# Worked problems in binder design: a nanobody against a CdiI immunity protein

The target is a CdiI immunity protein domain-containing protein, possibly one domain of a longer chain. CdiI proteins protect bacteria from the toxins of contact-dependent growth inhibition.

Target sequence: MTNKEIETLDLFIYRTSMWINPIDKNTITSFIHGFEAGTDKKSFTSLLKDYLESEHNINGSNQGWPNQVLLYAQKNELSWSNAFLELGITIISKLKTVANNELS

The site is mostly helical. It offers acidic residues (Asp10, Glu55, Glu86), basic ones (Lys94, Lys96), and nonpolar or aromatic surface at Tyr14, Leu85 and Ile89. A loop from Glu77 to Ser79 lies at one edge, and Arg15 sits in another loop.

The binder is a nanobody, whose three loops, CDR1 to CDR3, supply much of the contact. Its residues are numbered sequentially along the chain, not by an antibody scheme.

Starting binder sequence: QVQLQESGGGLVQPGGSLRLSCAASGSSLKILEIGWYRQVPGKERELVATIREDGSAMFADSARGRFTISRGNAKNTVYLQMNNLKPEDTAVYYCWSLWLRGTFYSTWGQGTQVTVSS

The two are predicted to dock like this:
């Protein structure tokens, strides 16, 4: 992802109400899918899926990443939208850290 | 493992103030983000505020303008200053942290009760 794309997603996660209304599973999912339709790679959702599979044992299914977020939300007693925000913080941090080579 | 210990909860009247502390401890780790969620019995946990390594902070709309978050550099401690407290702020407040040791981990504290009642 470009630095501008990372900054845009970070702002979306940080100030979600500035971008969408209402804030729920459907509006968030639509925003992310629309954003990634304009990019060559689906880097955000790919990292999200991989993170949930490897670190939380929440595997991808035919229902895709929104269902993985639902399972994470249930496990942690979060609403879907708050689970997405927590996970979004994590994925943005991973994207920034990979760019800075802090995981090597 | 990061371990999180909350303190500073209690009973306060509407309009009052409380200061929550969260102390993070563990070996050979980097704390990327730390802050608070809260949970009213029978409801899901919701974001209150978090702060990053660079000092930038995120606030839920309900907390913006009334709460401040700060980080004590020497002890991996985070403080939530809550002012002008309202009955709807009554909840268990959980510390949450994202941290790095080879890979990314998240950790929850055990919670501290805040009660705002006249």
């Amino acid at each position: 992802m470009t630095n501008k794309e990372i900054e845009t997603l970070d702002l979306f996660i940080y100030r979600t109400s500035m971008w969408i209304n209402p804030i729920d599973k459907n509006t968030i999912t639509s925003f992310i899918h629309g954003f990634e339709a304009g990019t060559d790679k689906k880097s955000f959702t790919s990292l999200l899926k991989d993170y949930l599979e490897s670190e939380h044992n929440i595997n991808g299914s035919n229902q895709g990443w929104p269902n993985q977020v639902l399972l994470y939300a249930q496990k942690n007693e979060l609403s879907w939208s708050n689970a997405f925000l927590e996970l979004g913080i994590t994925i943005i941090s991973k994207l920034k850290t990979v760019a800075n080579n802090e995981l090597s | 493992q990061v371990q999180l210990q909350e303190s500073g909860g209690g009973l306060v009247q509407p309009g009052g103030s409380l200061r929550l502390s969260c102390a993070a401890s563990g070996s050979s780790l980097k704390i990327l983000e730390i802050g608070w969620y809260r949970q009213v019995p029978g409801k899901e946990r919701e974001l209150v505020a978090t702060i990053r390594e660079d000092g930038s902070a995120m606030f839920a709309d309900s907390a913006r303008g009334r709460f401040t978050i700060s980080r004590g550099n020497a002890k991996n401690t985070v403080y939530l200053q809550m002012n002008n407290l309202k009955p709807e702020d009554t909840a268990v407040y959980y510390c949450w942290s994202l941290w790095l040791r080879g890979t990314f981990y998240s950790t929850w504290g055990q919670g501290t009760q805040v009660t705002v009642s006249s």

Every structure and every outcome below is a computer model's view of the interface, not a laboratory result. Each trial alters the parent sequence, meaning the best design so far.

## 1. E33R and G102S

Problem: Glu33, in CDR1, packs against the target's Ile89. Gly102, in CDR3, has no steady contact with the target. Is it correct to say that the variant with E33R and G102S outperforms the parent sequence in predicted binding?

Solution: Incorrect; it is predicted to underperform by a wide margin, and the parent sequence stands. The model cannot place either new residue reliably. A likely factor is that Arg33 puts a long, positive side chain into a site that already holds Lys94 and Lys96, though G102S changes at the same time.

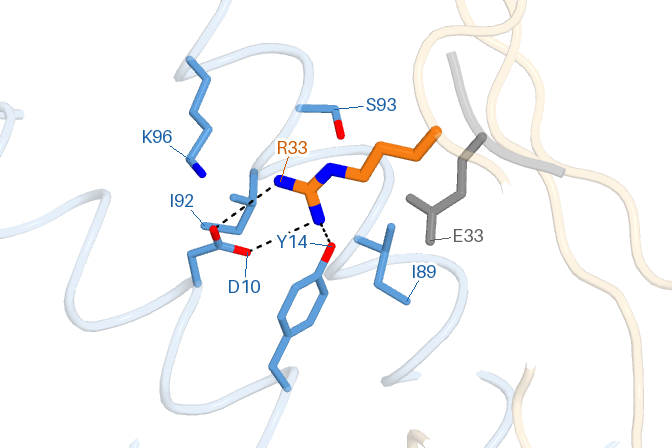
Close-up of E33R, with the old side chain in gray, the new one in orange and target residues, including Tyr14, Ile89 and Lys96, in blue. Each close-up shows one of several predicted models, with close polar atoms joined by dashes; the text counts only contacts that most of the models share.

## 2. L98F and F104I

Problem: Both residues are in CDR3. Leu98 packs against the target's Ile89 and Thr90, and Phe104 against its Ser93, Lys94 and Thr97. How does predicted binding shift, if at all, with L98F and F104I?

Solution: It shifts downward, and by a lot, so neither change is kept. No trustworthy placement emerges for Phe98 or Ile104. One change adds bulk and the other removes an aromatic ring; either could disturb the packing, and this trial cannot separate them.

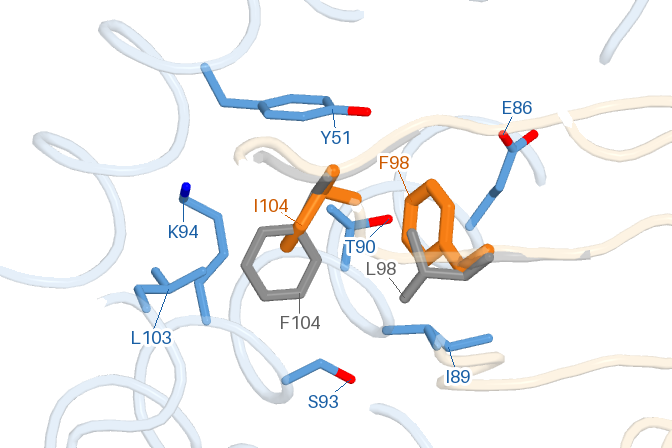
Close-up of L98F and F104I, the variant laid onto the earlier design's pose, with target residues including Ile89, Thr90, Ser93 and Lys94.

## 3. E33N and T103S

Problem: Glu33 still packs against the target's Ile89. Thr103, in CDR3, only grazes the target's Glu55. After E33N and T103S, how well is this binder predicted to bind?

Solution: Probably better than before, and both changes enter the parent sequence. Asn33 keeps the packing on Ile89 and adds a hydrogen bond to the target's Tyr14, while Ser103 grazes Glu55 as Thr103 did. The binder's Trp96 now also packs against Ile89. A small, uncharged polar side chain seems to suit position 33, though the pair is only tested together.

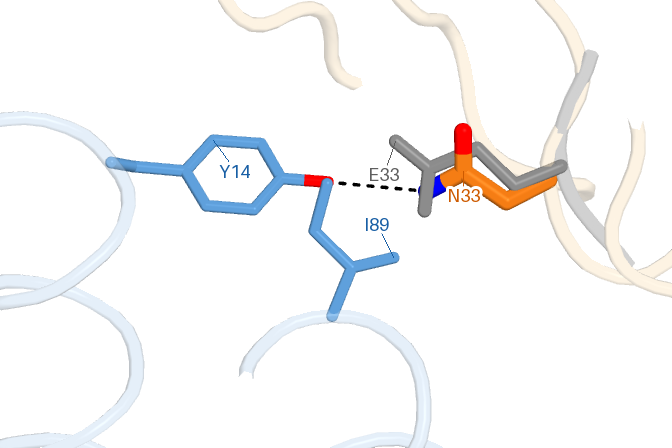
Close-up of E33N, with target residues Tyr14 and Ile89.

## 4. R52L and W96Y

Problem: Arg52, in CDR2, forms a salt bridge with the target's Asp10, and hydrogen-bonds to and packs on its Tyr14, despite lying near the like-charged Lys96. Trp96, in CDR3, hydrogen-bonds to the target's Glu86 and packs on Glu86 and Ile89. Is predicted binding worse or better with R52L and W96Y?

Solution: Worse, and markedly so; the parent sequence is unchanged. The model is not sure where Leu52 or Tyr96 would sit. Leucine has no charge to pair with Asp10, which probably contributes, but the share owed to W96Y is unknown.

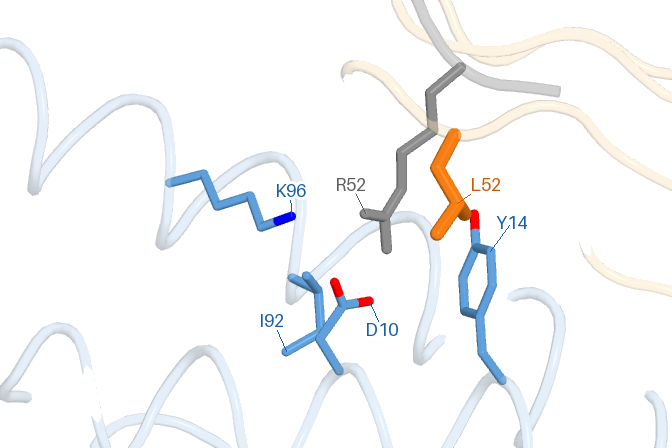
Close-up of R52L, the variant laid onto the earlier design's pose, with target residues Asp10, Tyr14, Ile92 and Lys96.

## 5. T50L and F104P

Problem: Thr50, in CDR2, lightly touches the target's Tyr14 and Ile89. Phe104 packs against its Ser93 and Lys94. How do T50L and F104P change predicted affinity for the target?

Solution: They probably lower it, so both are dropped. Leu50 touches only Ile89, and lightly. Pro104 still packs on Ser93 and Lys94, but elsewhere Leu47's backbone hydrogen bond to the target's Asn82 and Trp96's packing on Ile89 disappear. Proline is smaller than phenylalanine and has no aromatic ring, which may weaken this part of the interface.

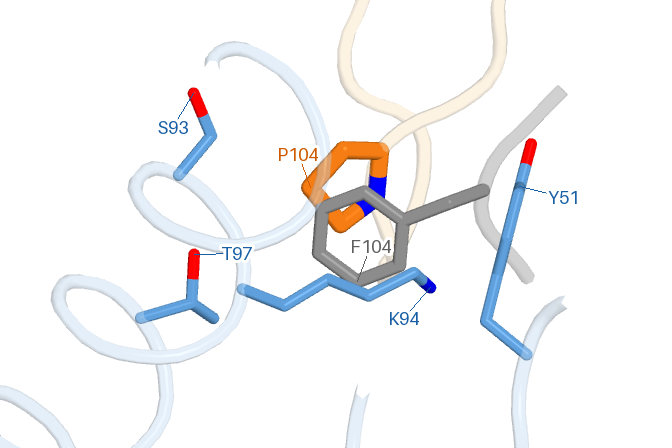
Close-up of F104P, with target residues Tyr51, Ser93, Lys94 and Thr97.

## 6. M58L and W96K

Problem: Met58, in CDR2, packs against the target's Tyr14, Leu85 and Ile89. Trp96 hydrogen-bonds to Glu86 and packs on Glu86 and Ile89. Do M58L and W96K give this binder better predicted affinity than the parent sequence has?

Solution: No, poorer affinity is expected, and the parent sequence stays. The binder's new Lys96 gains a salt bridge with Glu86 and hydrogen bonds to Tyr72 and Asn76, but loses Ile89. Leu58 keeps only Tyr14. Asn33's hydrogen bond moves from Tyr14 to Ser93, and Leu47's to Asn82 is lost. The new polar contacts apparently do not repay the lost nonpolar packing.

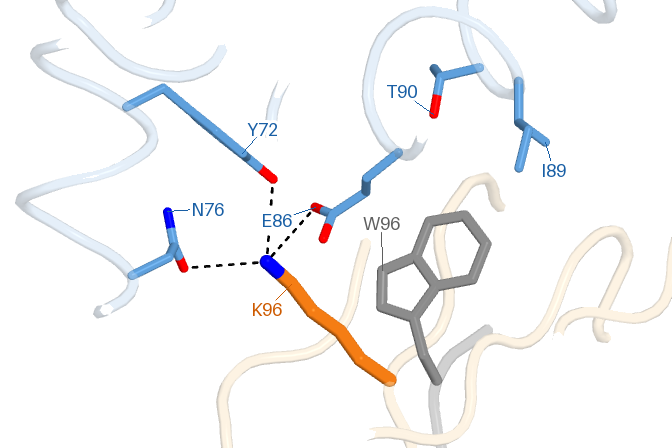
Close-up of W96K, with target residues Tyr72, Asn76, Glu86, Ile89 and Thr90.

## 7. M58L and Y105R

Problem: Met58 packs as before on the target's Tyr14, Leu85 and Ile89. Tyr105, in CDR3, grazes its Glu55. Is it correct to say that the variant with M58L and Y105R outperforms the parent sequence in predicted binding?

Solution: Correct; it is predicted to outperform, and both changes are carried forward. Leu58 now keeps all three of methionine's contacts. Arg105 lightly touches Tyr51 and Glu55, and the binder's Gln39 gains a hydrogen bond to Glu77. A positive side chain near the negative Glu55 is a plausible help, but the pair's effects are not separated.

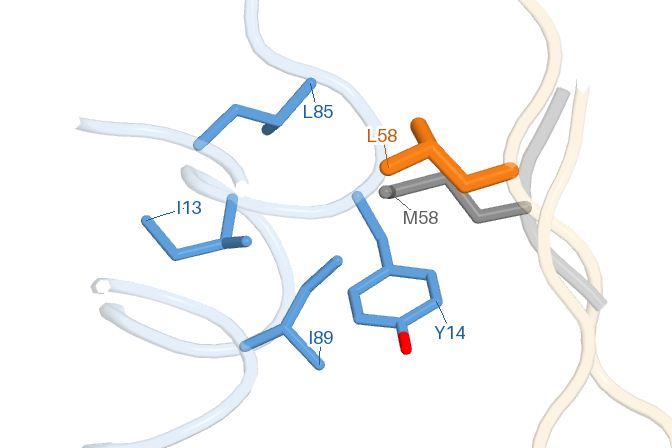
Close-up of M58L, with target residues Ile13, Tyr14, Leu85 and Ile89.

## 8. L98R and F104Y

Problem: Leu98 packs on the target's Ile89 and Thr90, and Phe104 on its Ser93, Lys94 and Thr97. How does predicted binding shift, if at all, with L98R and F104Y?

Solution: It shifts downward, and steeply; neither change is retained. The predicted positions of Arg98 and Tyr104 are too uncertain to read contacts from. Arginine brings a charge to a spot where leucine packs against nonpolar Ile89, a probable burden, though F104Y may add to it.

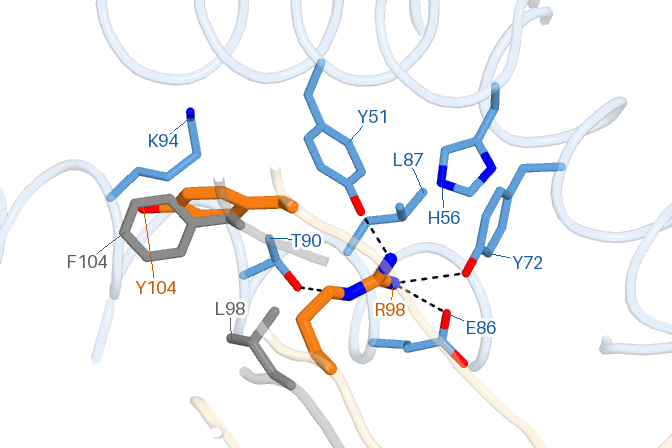
Close-up of L98R and F104Y, with target residues including Tyr51, Tyr72, Glu86, Thr90 and Lys94.

## 9. L32I, L58E and F104W

Problem: Leu32, in CDR1, grazes the target's Ser93. Leu58 packs on Tyr14, Leu85 and Ile89, and Phe104 on Ser93, Lys94 and Thr97. After L32I, L58E and F104W, how well is this binder predicted to bind?

Solution: Probably much less well than before, so the parent sequence holds. Ile32 and Trp104 keep the contacts of the residues they replace. Glu58 keeps only Tyr14 and comes close to the like-charged Asp10. At the loop edge, Tyr37's packing on Leu78 and the bonds from Gln39 and Arg45 to Glu77 vanish. Repulsion between Glu58 and Asp10 is a reasonable suspect.

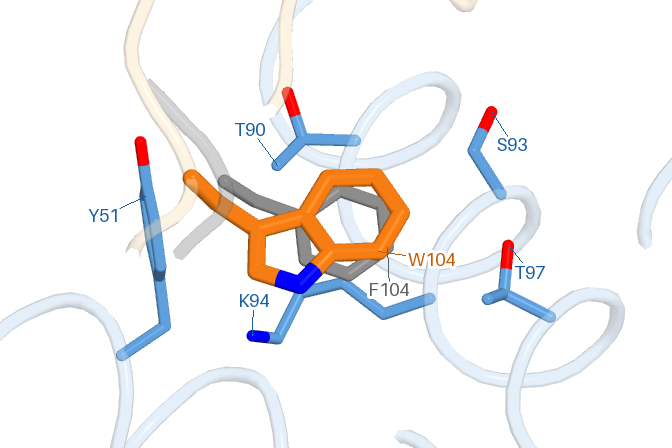
Close-up of F104W, with target residues Tyr51, Thr90, Ser93, Lys94 and Thr97.

## 10. L32F, A57T and L100F

Problem: Leu32 grazes the target's Ser93. Ala57, in CDR2, grazes its Tyr14 and Arg15. Leu100, in CDR3, has no steady contact. Is predicted binding worse or better with L32F, A57T and L100F?

Solution: Better, and all three changes join the parent sequence. Phe32 lightly touches Thr97 as well as Ser93. Thr57 makes a hydrogen bond to Arg15 through its backbone, not its side chain. Phe100 still touches nothing steadily. The larger Phe32 may help by reaching further, but no single change can claim the gain.

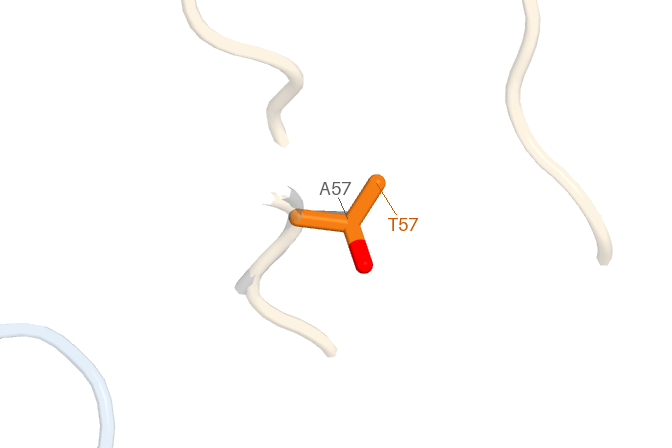
Close-up of A57T, with no target residue close enough to be drawn.

## 11. T50Y and F104W

Problem: Thr50 lightly touches the target's Ile89, and Phe104 packs on its Ser93, Lys94 and Thr97. How do T50Y and F104W change predicted affinity for the target?

Solution: They probably lower it greatly, and both are discarded. Locally, contact grows: Tyr50 packs on Ile89, and Trp104 adds Tyr51 to its partners. Yet Asn33 exchanges its hydrogen bond to Tyr14 for one to Ser93, and the backbone bonds from Leu47 to Asn82 and Thr57 to Arg15 are lost. Two bulkier side chains may be pushing their neighbors out of place.

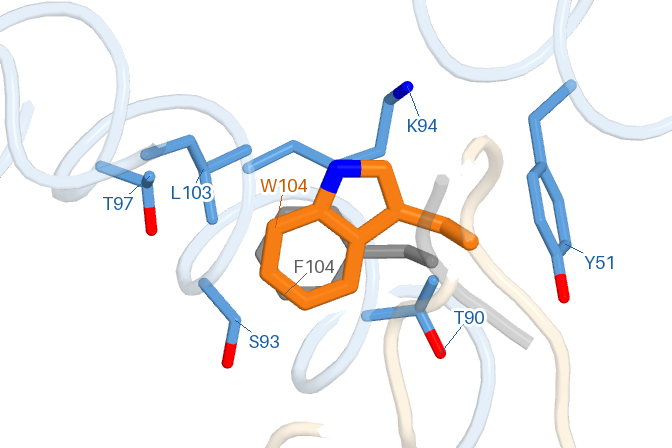
Close-up of F104W, with target residues including Tyr51, Ser93, Lys94 and Thr97.

## 12. T50V, R52K and D54E

Problem: All three residues are in CDR2. Thr50 grazes the target's Ile89, Arg52 pairs with Asp10 and packs on Tyr14, and Asp54 grazes Lys96. Do T50V, R52K and D54E give this binder better predicted affinity than the parent sequence has?

Solution: No, far poorer affinity is expected, and the parent sequence remains. Val50 still grazes Ile89. Lys52 keeps the salt bridge with Asp10 but no longer packs on Tyr14, and Glu54 gains a salt bridge with the target's Lys96. Asn33's bond to Tyr14 and Thr57's to Arg15 are lost. Charge alone seems not to be all that Arg52 provides.

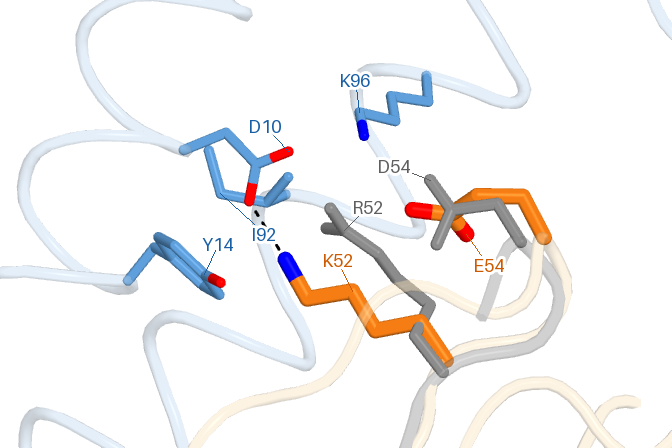
Close-up of R52K and D54E, with target residues Asp10, Tyr14, Ile92 and Lys96.

## 13. N33T, S56R and L98I

Problem: Asn33 hydrogen-bonds to the target's Tyr14 and packs on Ile89. Ser56, in CDR2, grazes Tyr14. Leu98 packs on Ile89 and Thr90. Is it correct to say that the variant with N33T, S56R and L98I outperforms the parent sequence in predicted binding?

Solution: Incorrect; it is predicted to fall far short, so nothing is carried over. Thr33 keeps Ile89 but not the bond to Tyr14. Arg56 pairs with Asp10 and packs on Tyr14, yet lies close to the like-charged Arg15. Ile98 keeps both of leucine's contacts. Crowding positive charge near Arg15 may hurt, but three changes share the result.

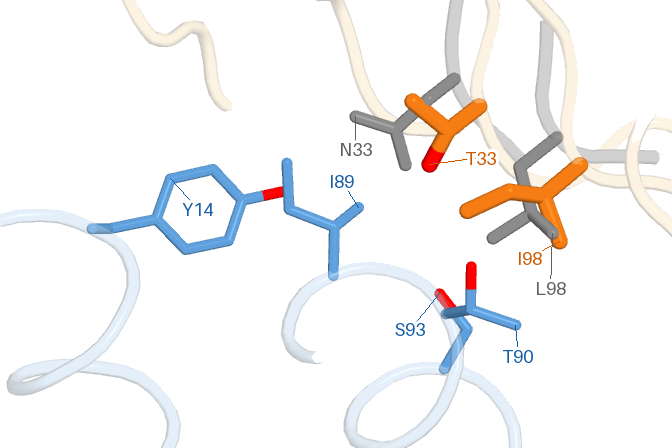
Close-up of N33T and L98I, with target residues Tyr14, Ile89, Thr90 and Ser93.

## 14. R52G and L98R

Problem: Arg52 pairs with the target's Asp10 and packs on Tyr14. Leu98 packs on Ile89 and Thr90. How does predicted binding shift, if at all, with R52G and L98R?

Solution: It shifts sharply downward, and the parent sequence is kept. Neither new residue gets a dependable position. Glycine has no side chain with which to pair with Asp10, a likely part of the loss, alongside the charge introduced at position 98.

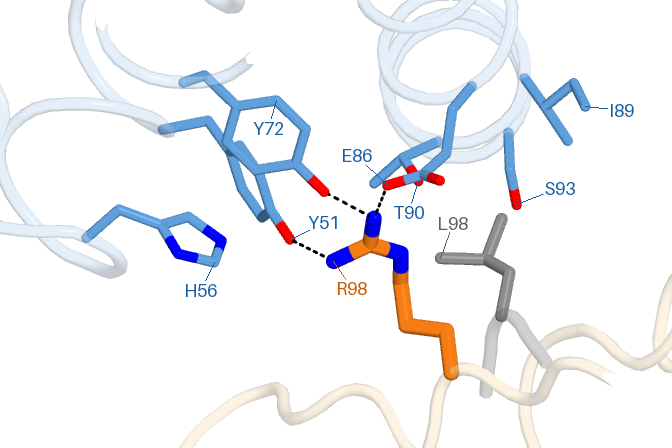
Close-up of L98R, with target residues including Glu86, Ile89, Thr90 and Ser93.

## 15. D54L and L98F

Problem: Asp54 grazes the target's Lys96, and Leu98 packs on its Ile89 and Thr90. After D54L and L98F, how well is this binder predicted to bind?

Solution: Probably far less well than before; both changes are set aside. Leu54 has no steady contact. Phe98 leaves Ile89 and packs on Thr90, Ser93 and Lys94, while Phe104 loses Ser93. Arg52 gains a hydrogen bond to Tyr14, but Thr57's to Arg15 goes. The bulkier Phe98 may be intruding on ground that Phe104 normally covers.

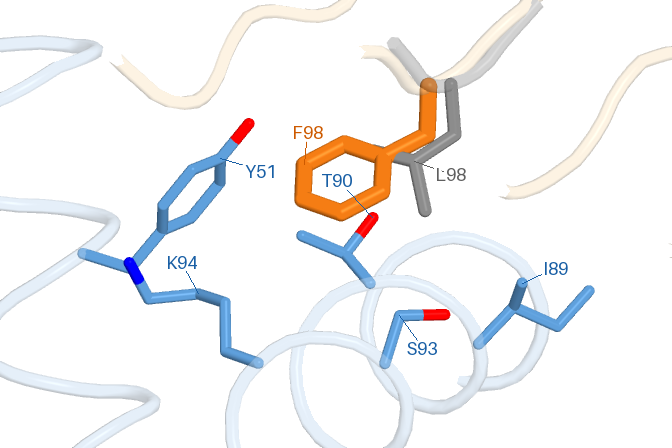
Close-up of L98F, with target residues Tyr51, Ile89, Thr90, Ser93 and Lys94.

## 16. F32L and F104Q

Problem: Phe32 grazes the target's Ser93 and Thr97, and Phe104 packs on Ser93, Lys94 and Thr97. Is predicted binding worse or better with F32L and F104Q?

Solution: Worse, by a wide margin, so the parent sequence stands. Leu32 touches only Ser93. Gln104 hydrogen-bonds to the backbone of Thr90 but loses all of phenylalanine's packing. One polar contact probably cannot replace the broad contact of an aromatic ring.

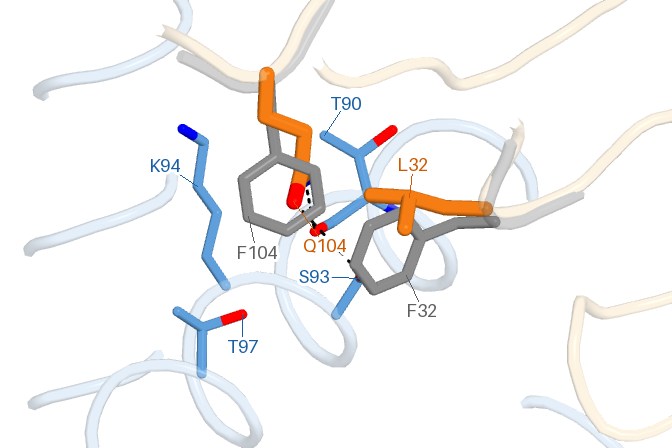
Close-up of F32L and F104Q, with target residues Thr90, Ser93, Lys94 and Thr97.

## The final design

The best design is the one from trial 10. It carries E33N, T103S, M58L, Y105R, L32F, A57T and L100F, and is predicted to bind far better than the starting binder. In its confidently modelled interface, Arg105 forms a salt bridge with the target's Glu55.

Final binder sequence: QVQLQESGGGLVQPGGSLRLSCAASGSSLKIFNIGWYRQVPGKERELVATIREDGSTLFADSARGRFTISRGNAKNTVYLQMNNLKPEDTAVYYCWSLWFRGSFRSTWGQGTQVTVSS

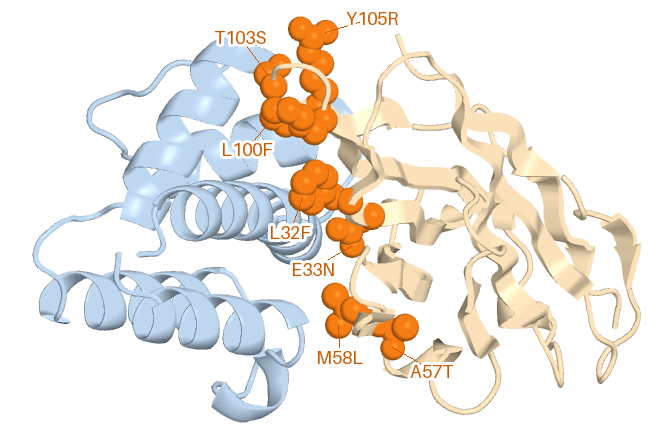
The whole final complex, with the target in pale blue, the binder in pale orange and the side chains that differ from the start as orange spheres.

## What this target wants from a binder

The predictions favor a nonpolar and aromatic core flanked by well-placed charges. Position 98 favors leucine against Ile89 and Thr90: phenylalanine, arginine and isoleucine all appear in weaker variants. Position 104 favors phenylalanine over Ser93, Lys94 and Thr97, since isoleucine, proline, tyrosine, tryptophan and glutamine all accompany losses. Trp96, against Glu86 and Ile89, is likewise not bettered by tyrosine or lysine.

Position 52 favors arginine, which both pairs with Asp10 and packs on Tyr14; leucine, glycine and even lysine come with large losses. Position 33 favors asparagine, small and polar, beside Tyr14 and Ile89. Position 58 favors a nonpolar side chain such as leucine, and acid there risks repulsion from Asp10. Arginine at 105 suits Glu55.

What to avoid is charge at position 98, extra bulk around Ile89, and new salt bridges bought at the cost of existing packing. All these losses come from combined changes, so each lesson about a single position remains an inference.